A binder for this site on the TfoX-like protein faces a mixed surface: loops and strands place oily phenylalanines and methionines beside charged side chains and backbone groups that can hydrogen-bond. Every structure and effect described here comes from prediction, with no binding measured.

Target sequence: MAYDQGLAELLRDDLDGRPGISEQEMFGGLAFMLFGNMLCGVTSHGAMFRVGKDRQAEAMEIPGTGPMEFTGKPMGGMVSASDETMADEEARGTLLALALAHAEDLPAK

Starting 67-residue minibinder: MSIIEKLFKKHKKVFYKNKKEVAKNPQAFKAYLEMLAMQDGIDFDEIYLENKEVIKRLRKEFVKSLQ

Computed backbone of the complex, before any changes:
């Protein structure tokens, strides 16, 4: 229903000036898309990052990250981030870099 | 039946629960399919180009079904 506007602003600021970024309301939250592919987002439960299966283990070494579910099933290649992790500029930046690296390998949609 | 049609039928409840978003915006419809594909282990990126027209047709049929 509602999502944390502060988290959304952090991600919006991080992505400012990048070509191909758009926002799409979905899942009761806000998704940031890069050339039509989901990059990251915010739900009522916090932030999420699409890092891909190959980078998921690396991403989850960051404290405060965890697996994500969609319709009650695990979503491979997605990691959640706690509010504490999002407040840590370095940790947040690392997660975003992993998500950007994955998204750069995807065809435009 | 295409893999996209099978995916949609399997998860029809998700689309009906989110009908306002997906009826308004073709990008939202596509994104929901991609998320469901990711969950079901289907590589959406590999099948997207071949199925672009199926996705468009499915959304139109779904929207029509809401009337």

Each step is compared with the baseline, the best design so far.

The first step, Q39W in binder helix 2, leaves predicted affinity about level. Glutamine hydrogen-bonds to target T71 and touches F70 and K73, whereas tryptophan lies against F27, F70 and M75. Added nonpolar contact may offset the lost hydrogen bonds. Q39 stays.

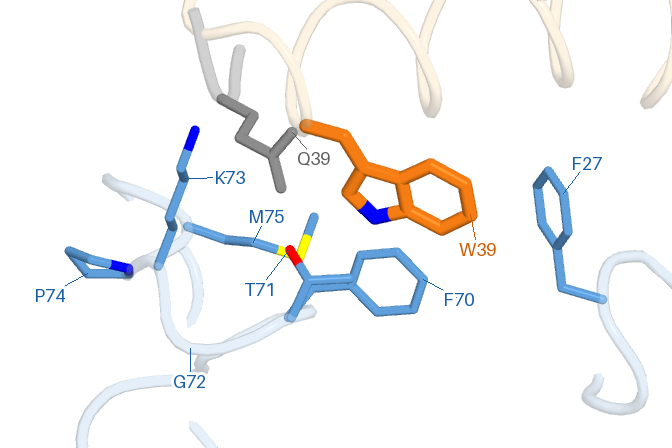
Q39W, with the old side chain gray, the new one orange, and target residues including F27, F70, T71 and M75 blue. The close-ups each come from a single predicted structure, whose polar contacts are dashed; the text goes by what most predictions agree on, which may be fewer bonds.

With N18Y in helix 1, predicted affinity increases. Asparagine has no lasting target contact, but tyrosine reaches target F27 and F70, plausibly shielding their rings from water. This design becomes the baseline.

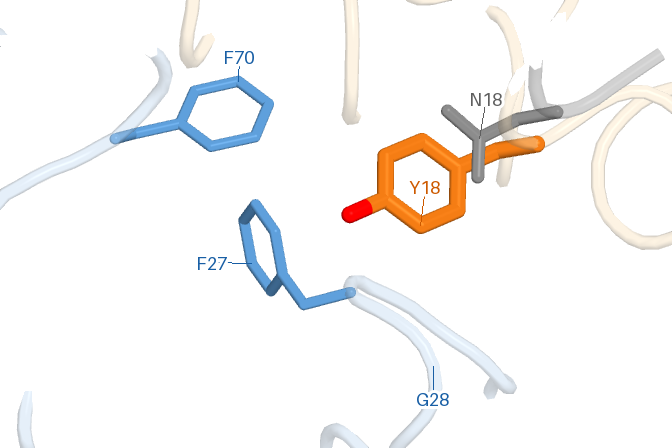
N18Y beside target F27, G28 and F70.

Y32E, in helix 2, is predicted to bind worse. Tyrosine covers target M26, F27 and F70 and hydrogen-bonds to the F27 backbone; glutamate only rests against F27. A charge seems a poor replacement for a ring in these oily surroundings, and Y32 remains.

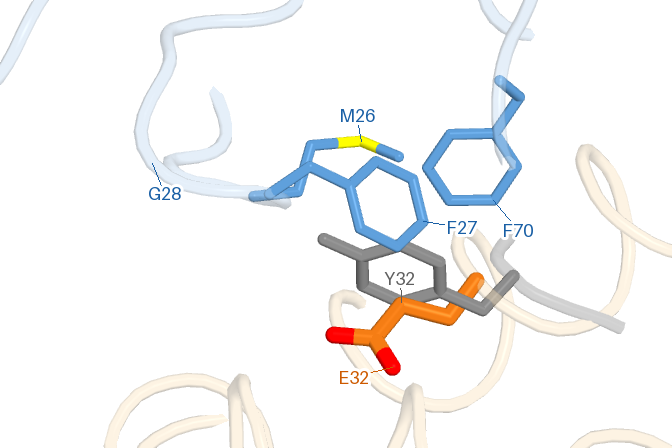
Y32E with target M26, F27 and F70.

Back at position 39, Q39Y is predicted to be harmless, without a clear gain. Tyrosine keeps a hydrogen bond to target T71 but trades those to the F70 and K73 backbones for contact with F70 and M75. The exchange again appears even, so the baseline stands.

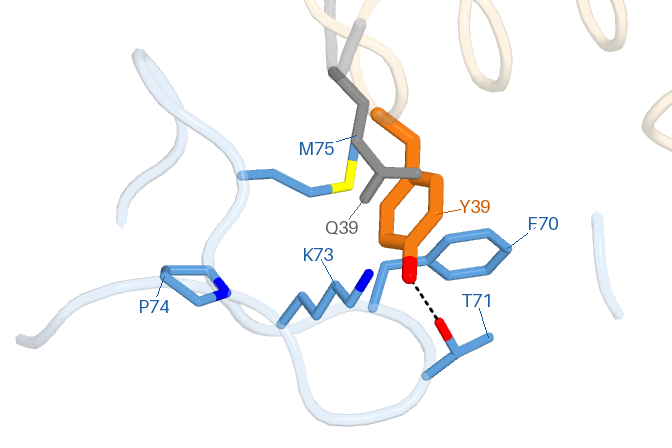
Q39Y near target F70, T71, K73 and M75.

The next step combines Y18N in helix 1 with F44W in helix 3, and it underperforms in silico. Position 18 loses target F27 and F70, while tryptophan only grazes the target K109 that phenylalanine lay against. The earlier N18Y result suggests that the reversal contributes, but the effect of F44W is not isolated. Neither is kept.

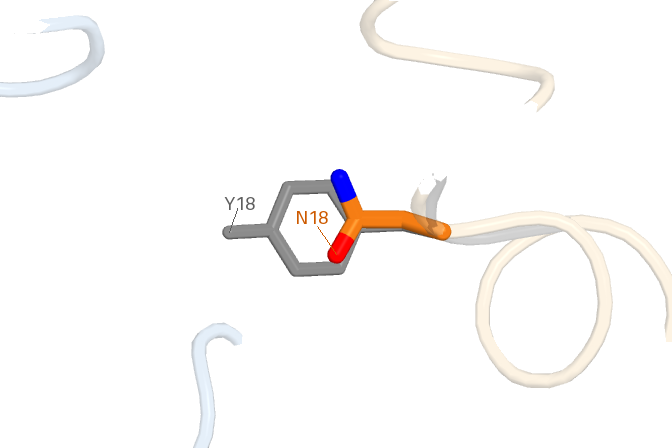
Y18N, with the old binder laid onto the new pose and no target residue close enough to draw.

Predicted affinity decreases with E21L in helix 1. Glutamate touches target E25 and M26 and hydrogen-bonds to the G28 backbone, while leucine retains only the E25 contact. This edge of the site may prefer a side chain that can accept a hydrogen bond, and E21 stays.

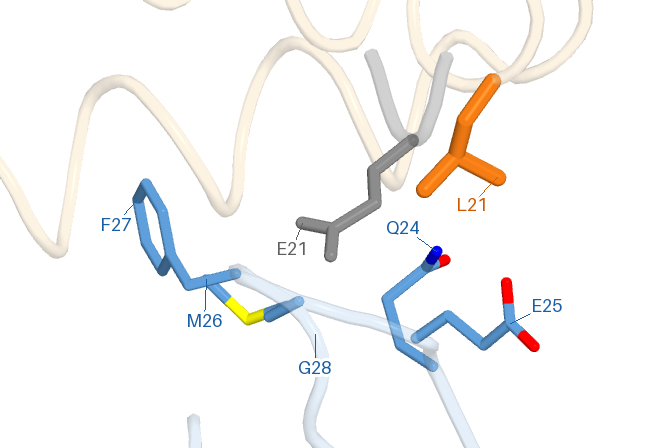
E21L alongside target E25, M26 and G28.

E21R, at the same position, is a poorer predicted binder. The complex cannot be modelled reliably, so there are no new contacts to explain the result. Although target E25 offers a nearby opposite charge, arginine shows no predicted benefit and is dropped.

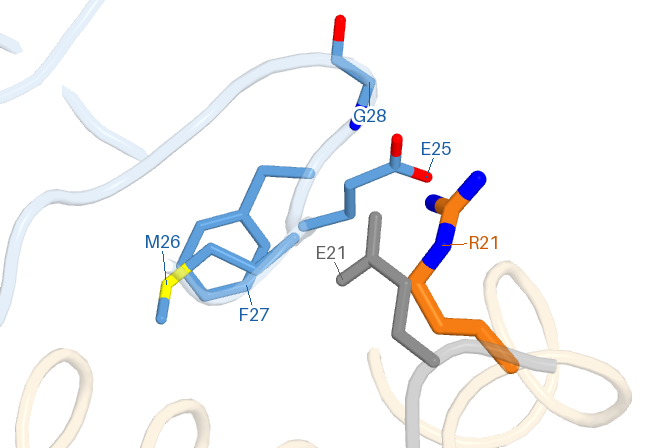
E21R with target E25, M26, F27 and G28.

N25T, in the loop between binder helices 1 and 2, makes little difference to predicted affinity. Asparagine hydrogen-bonds to target Q24, which threonine scarcely reaches. That bond seems to count for little here, and the baseline is unchanged.

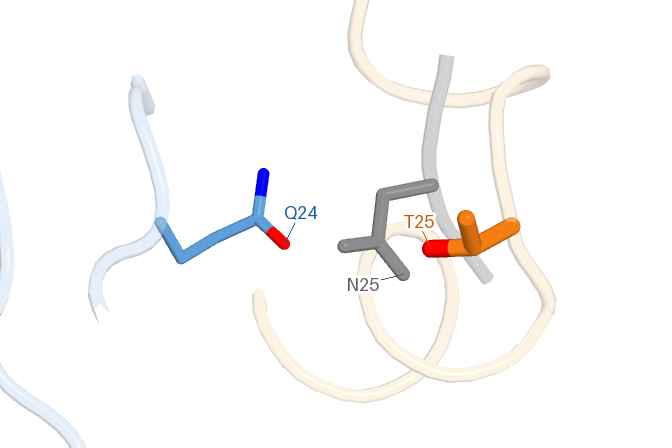
N25T next to target Q24.

M35Q in helix 2 is predicted to be very harmful. Methionine nestles among target F27, M38 and M75; with glutamine, the binder has no dependable placement. The two side chains are similar in length, so the likely problem is a polar amide in a nonpolar pocket. M35 is retained.

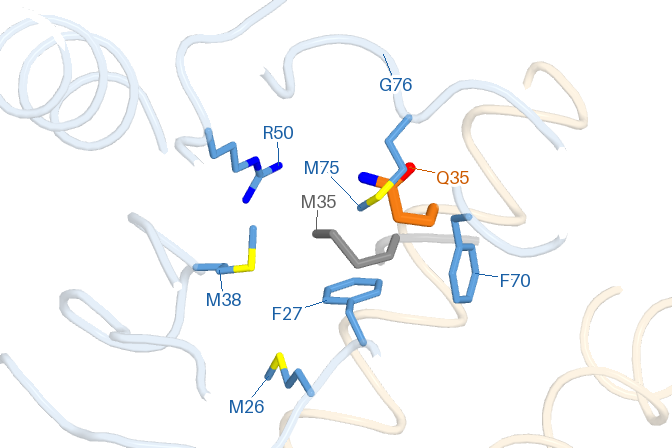
M35Q among target F27, M38, F70 and M75.

M35Y performs about as well as the baseline in silico. Tyrosine keeps methionine's target partners and adds M26 and F70, although binder E21 loses its hold on target M26 and G28. The pocket apparently accepts a larger, mostly nonpolar side chain without rewarding it. Methionine stays.

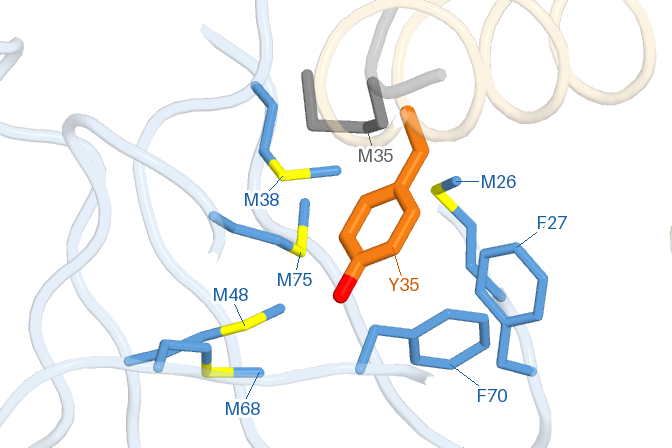
M35Y among target M26, F27, M38, F70 and M75.

The helix 1 substitution E21M is predicted to bind worse and is set aside. Like leucine, methionine touches only target E25, giving up M26 and the G28 hydrogen bond. Matching glutamate's length and flexibility seems insufficient without its acidic end.

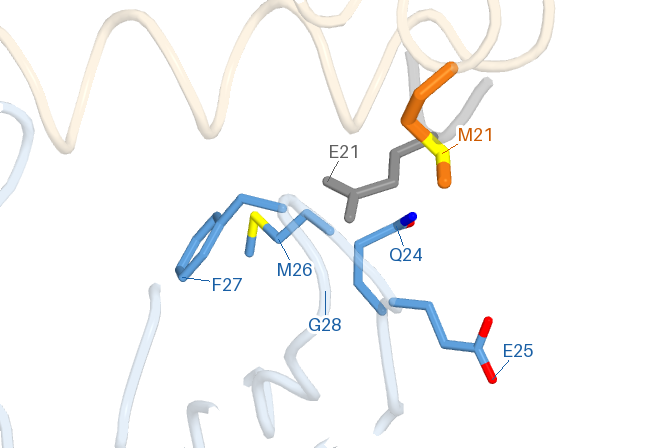
E21M near target E25, M26 and G28.

With Y18L in helix 1, predicted affinity holds roughly steady. Leucine merely brushes target F70, where tyrosine engages both F27 and F70, but binder M35 gains F70 and binder M38 gains target M75 and a backbone hydrogen bond to G76. These shifts may compensate, and leucine may suit the oily neighborhood better than asparagine does. Y18 remains.

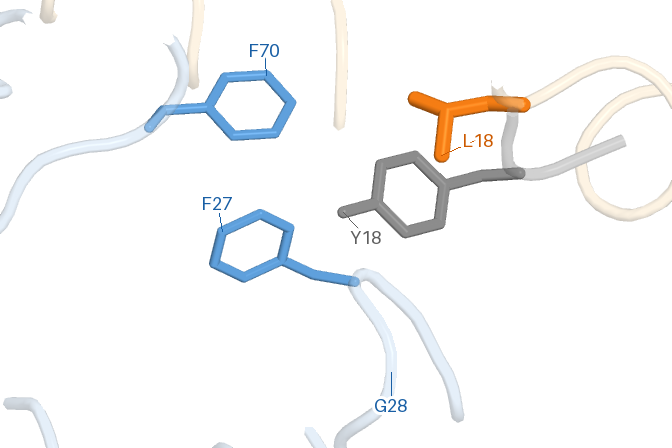
Y18L beside target F27, G28 and F70.

E34D in helix 2 brings a large increase in predicted affinity and becomes the baseline. Glutamate forms salt bridges with target R50 and K109; aspartate, one carbon shorter, pairs only with R50. Meanwhile binder M35 gains target F70, and binder M38 gains target M75 and a backbone hydrogen bond to G76. The shorter acid may let helix 2 seat better, though Y18L makes the same gains without benefit, so the contacts do not fully explain the result. Binder E21 also loses its bond to target G28, which suggests that this particular bond is dispensable.

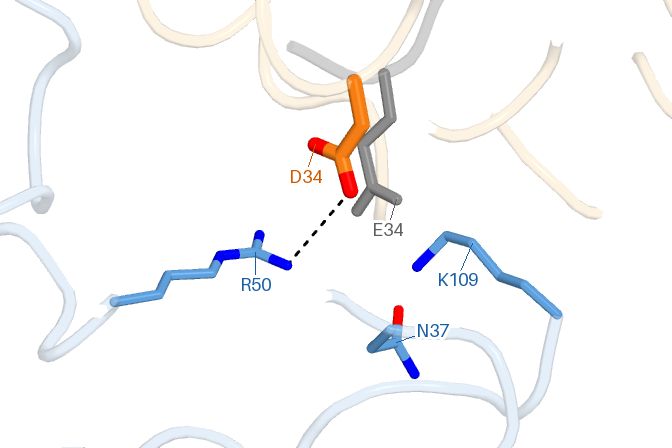
E34D with target N37, R50 and K109.

Together, N25F in the binder loop and Y48I in helix 3 give a far poorer predicted binder. Phenylalanine lies against target Q24 and E25 without asparagine's hydrogen bond, while isoleucine still touches target K109 as tyrosine did. Binder Y18 and M35 both lose target F70, hinting at a shift away from the aromatic patch. Neither substitution can be blamed alone, and both are discarded.

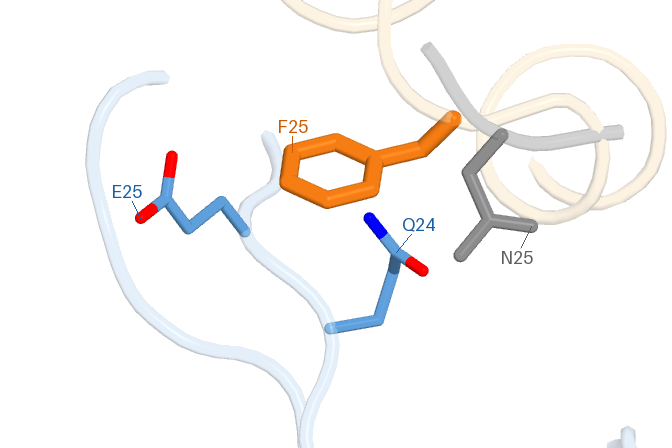
N25F next to target Q24 and E25.

Pairing E21D in helix 1 with K30I in helix 2 outperforms the baseline in silico, and both are carried forward. Aspartate exchanges glutamate's contact with target M26 for a hydrogen bond to the F27 backbone. Isoleucine settles against target K109, which lysine hardly met, and removes a positive charge near it. Either change, or both, could account for the gain.

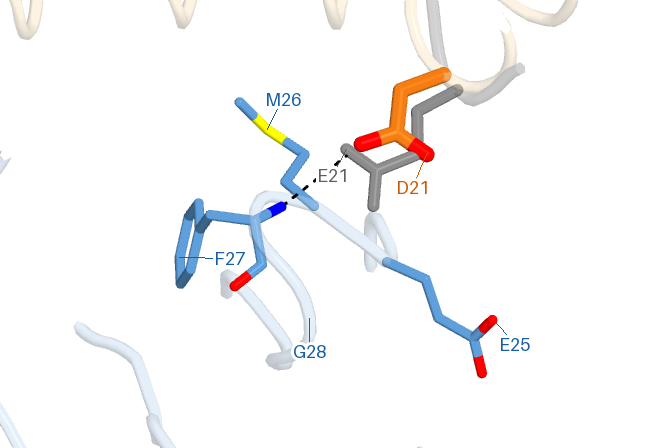
E21D alongside target E25, M26, F27 and G28.

Y32N in helix 2 is predicted to be harmful and is not kept. Asparagine still touches target F27 and F70 but loses M26 and the hydrogen bond to the F27 backbone. As with glutamate, a smaller polar residue seems unable to supply tyrosine's combination of broad surface and reach.

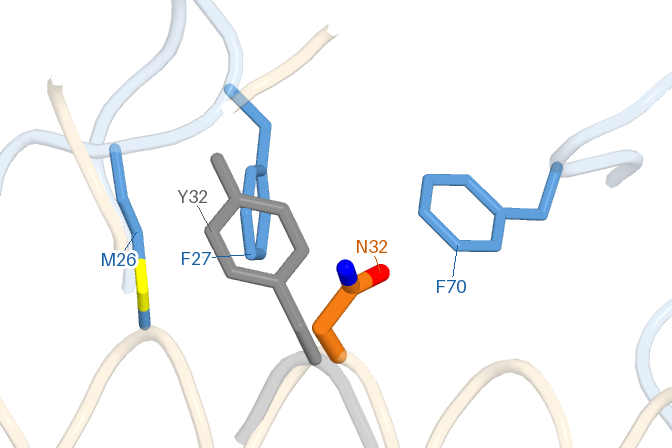
Y32N with target M26, F27 and F70.

The best design overall carries N18Y, E21D, K30I and E34D. It is predicted to bind far better than the start, and its interface is modelled with confidence.

Final sequence: MSIIEKLFKKHKKVFYKYKKDVAKNPQAFIAYLDMLAMQDGIDFDEIYLENKEVIKRLRKEFVKSLQ

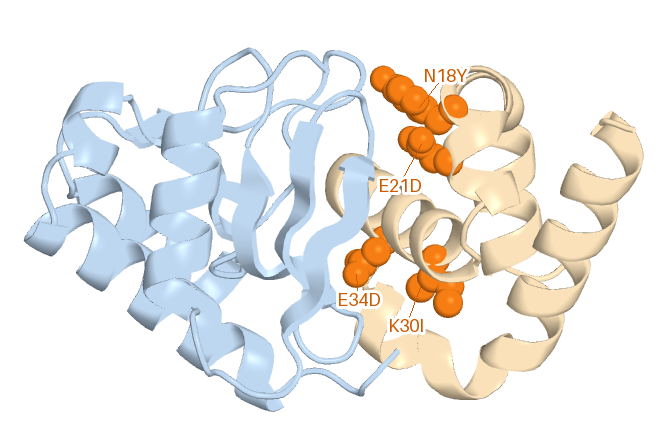
The whole final complex, with the target pale blue, the binder pale orange and side chains that differ from the start as orange spheres.

The predictions favor a binder that covers target F27, F70 and the neighboring methionines with aromatic or nonpolar side chains. Binder position 35 takes methionine or tyrosine, and position 18 takes tyrosine or leucine. Position 32 does best with tyrosine, which also hydrogen-bonds to the target backbone.

Around that core, the predictions favor acids. Binder D34 pairs with target R50 and gives the largest predicted gain, while binder D45, never varied, bridges target R50 and K109. Position 21 suits an acid near the target's F27 and G28 backbone, with aspartate tested only alongside I30. Binder position 39 tolerates glutamine or a large aromatic, and position 25 tolerates asparagine or threonine.

The predictions argue against glutamine at binder position 35, glutamate or asparagine at 32, asparagine at 18, leucine, methionine or arginine at 21, and the combination of N25F with Y48I.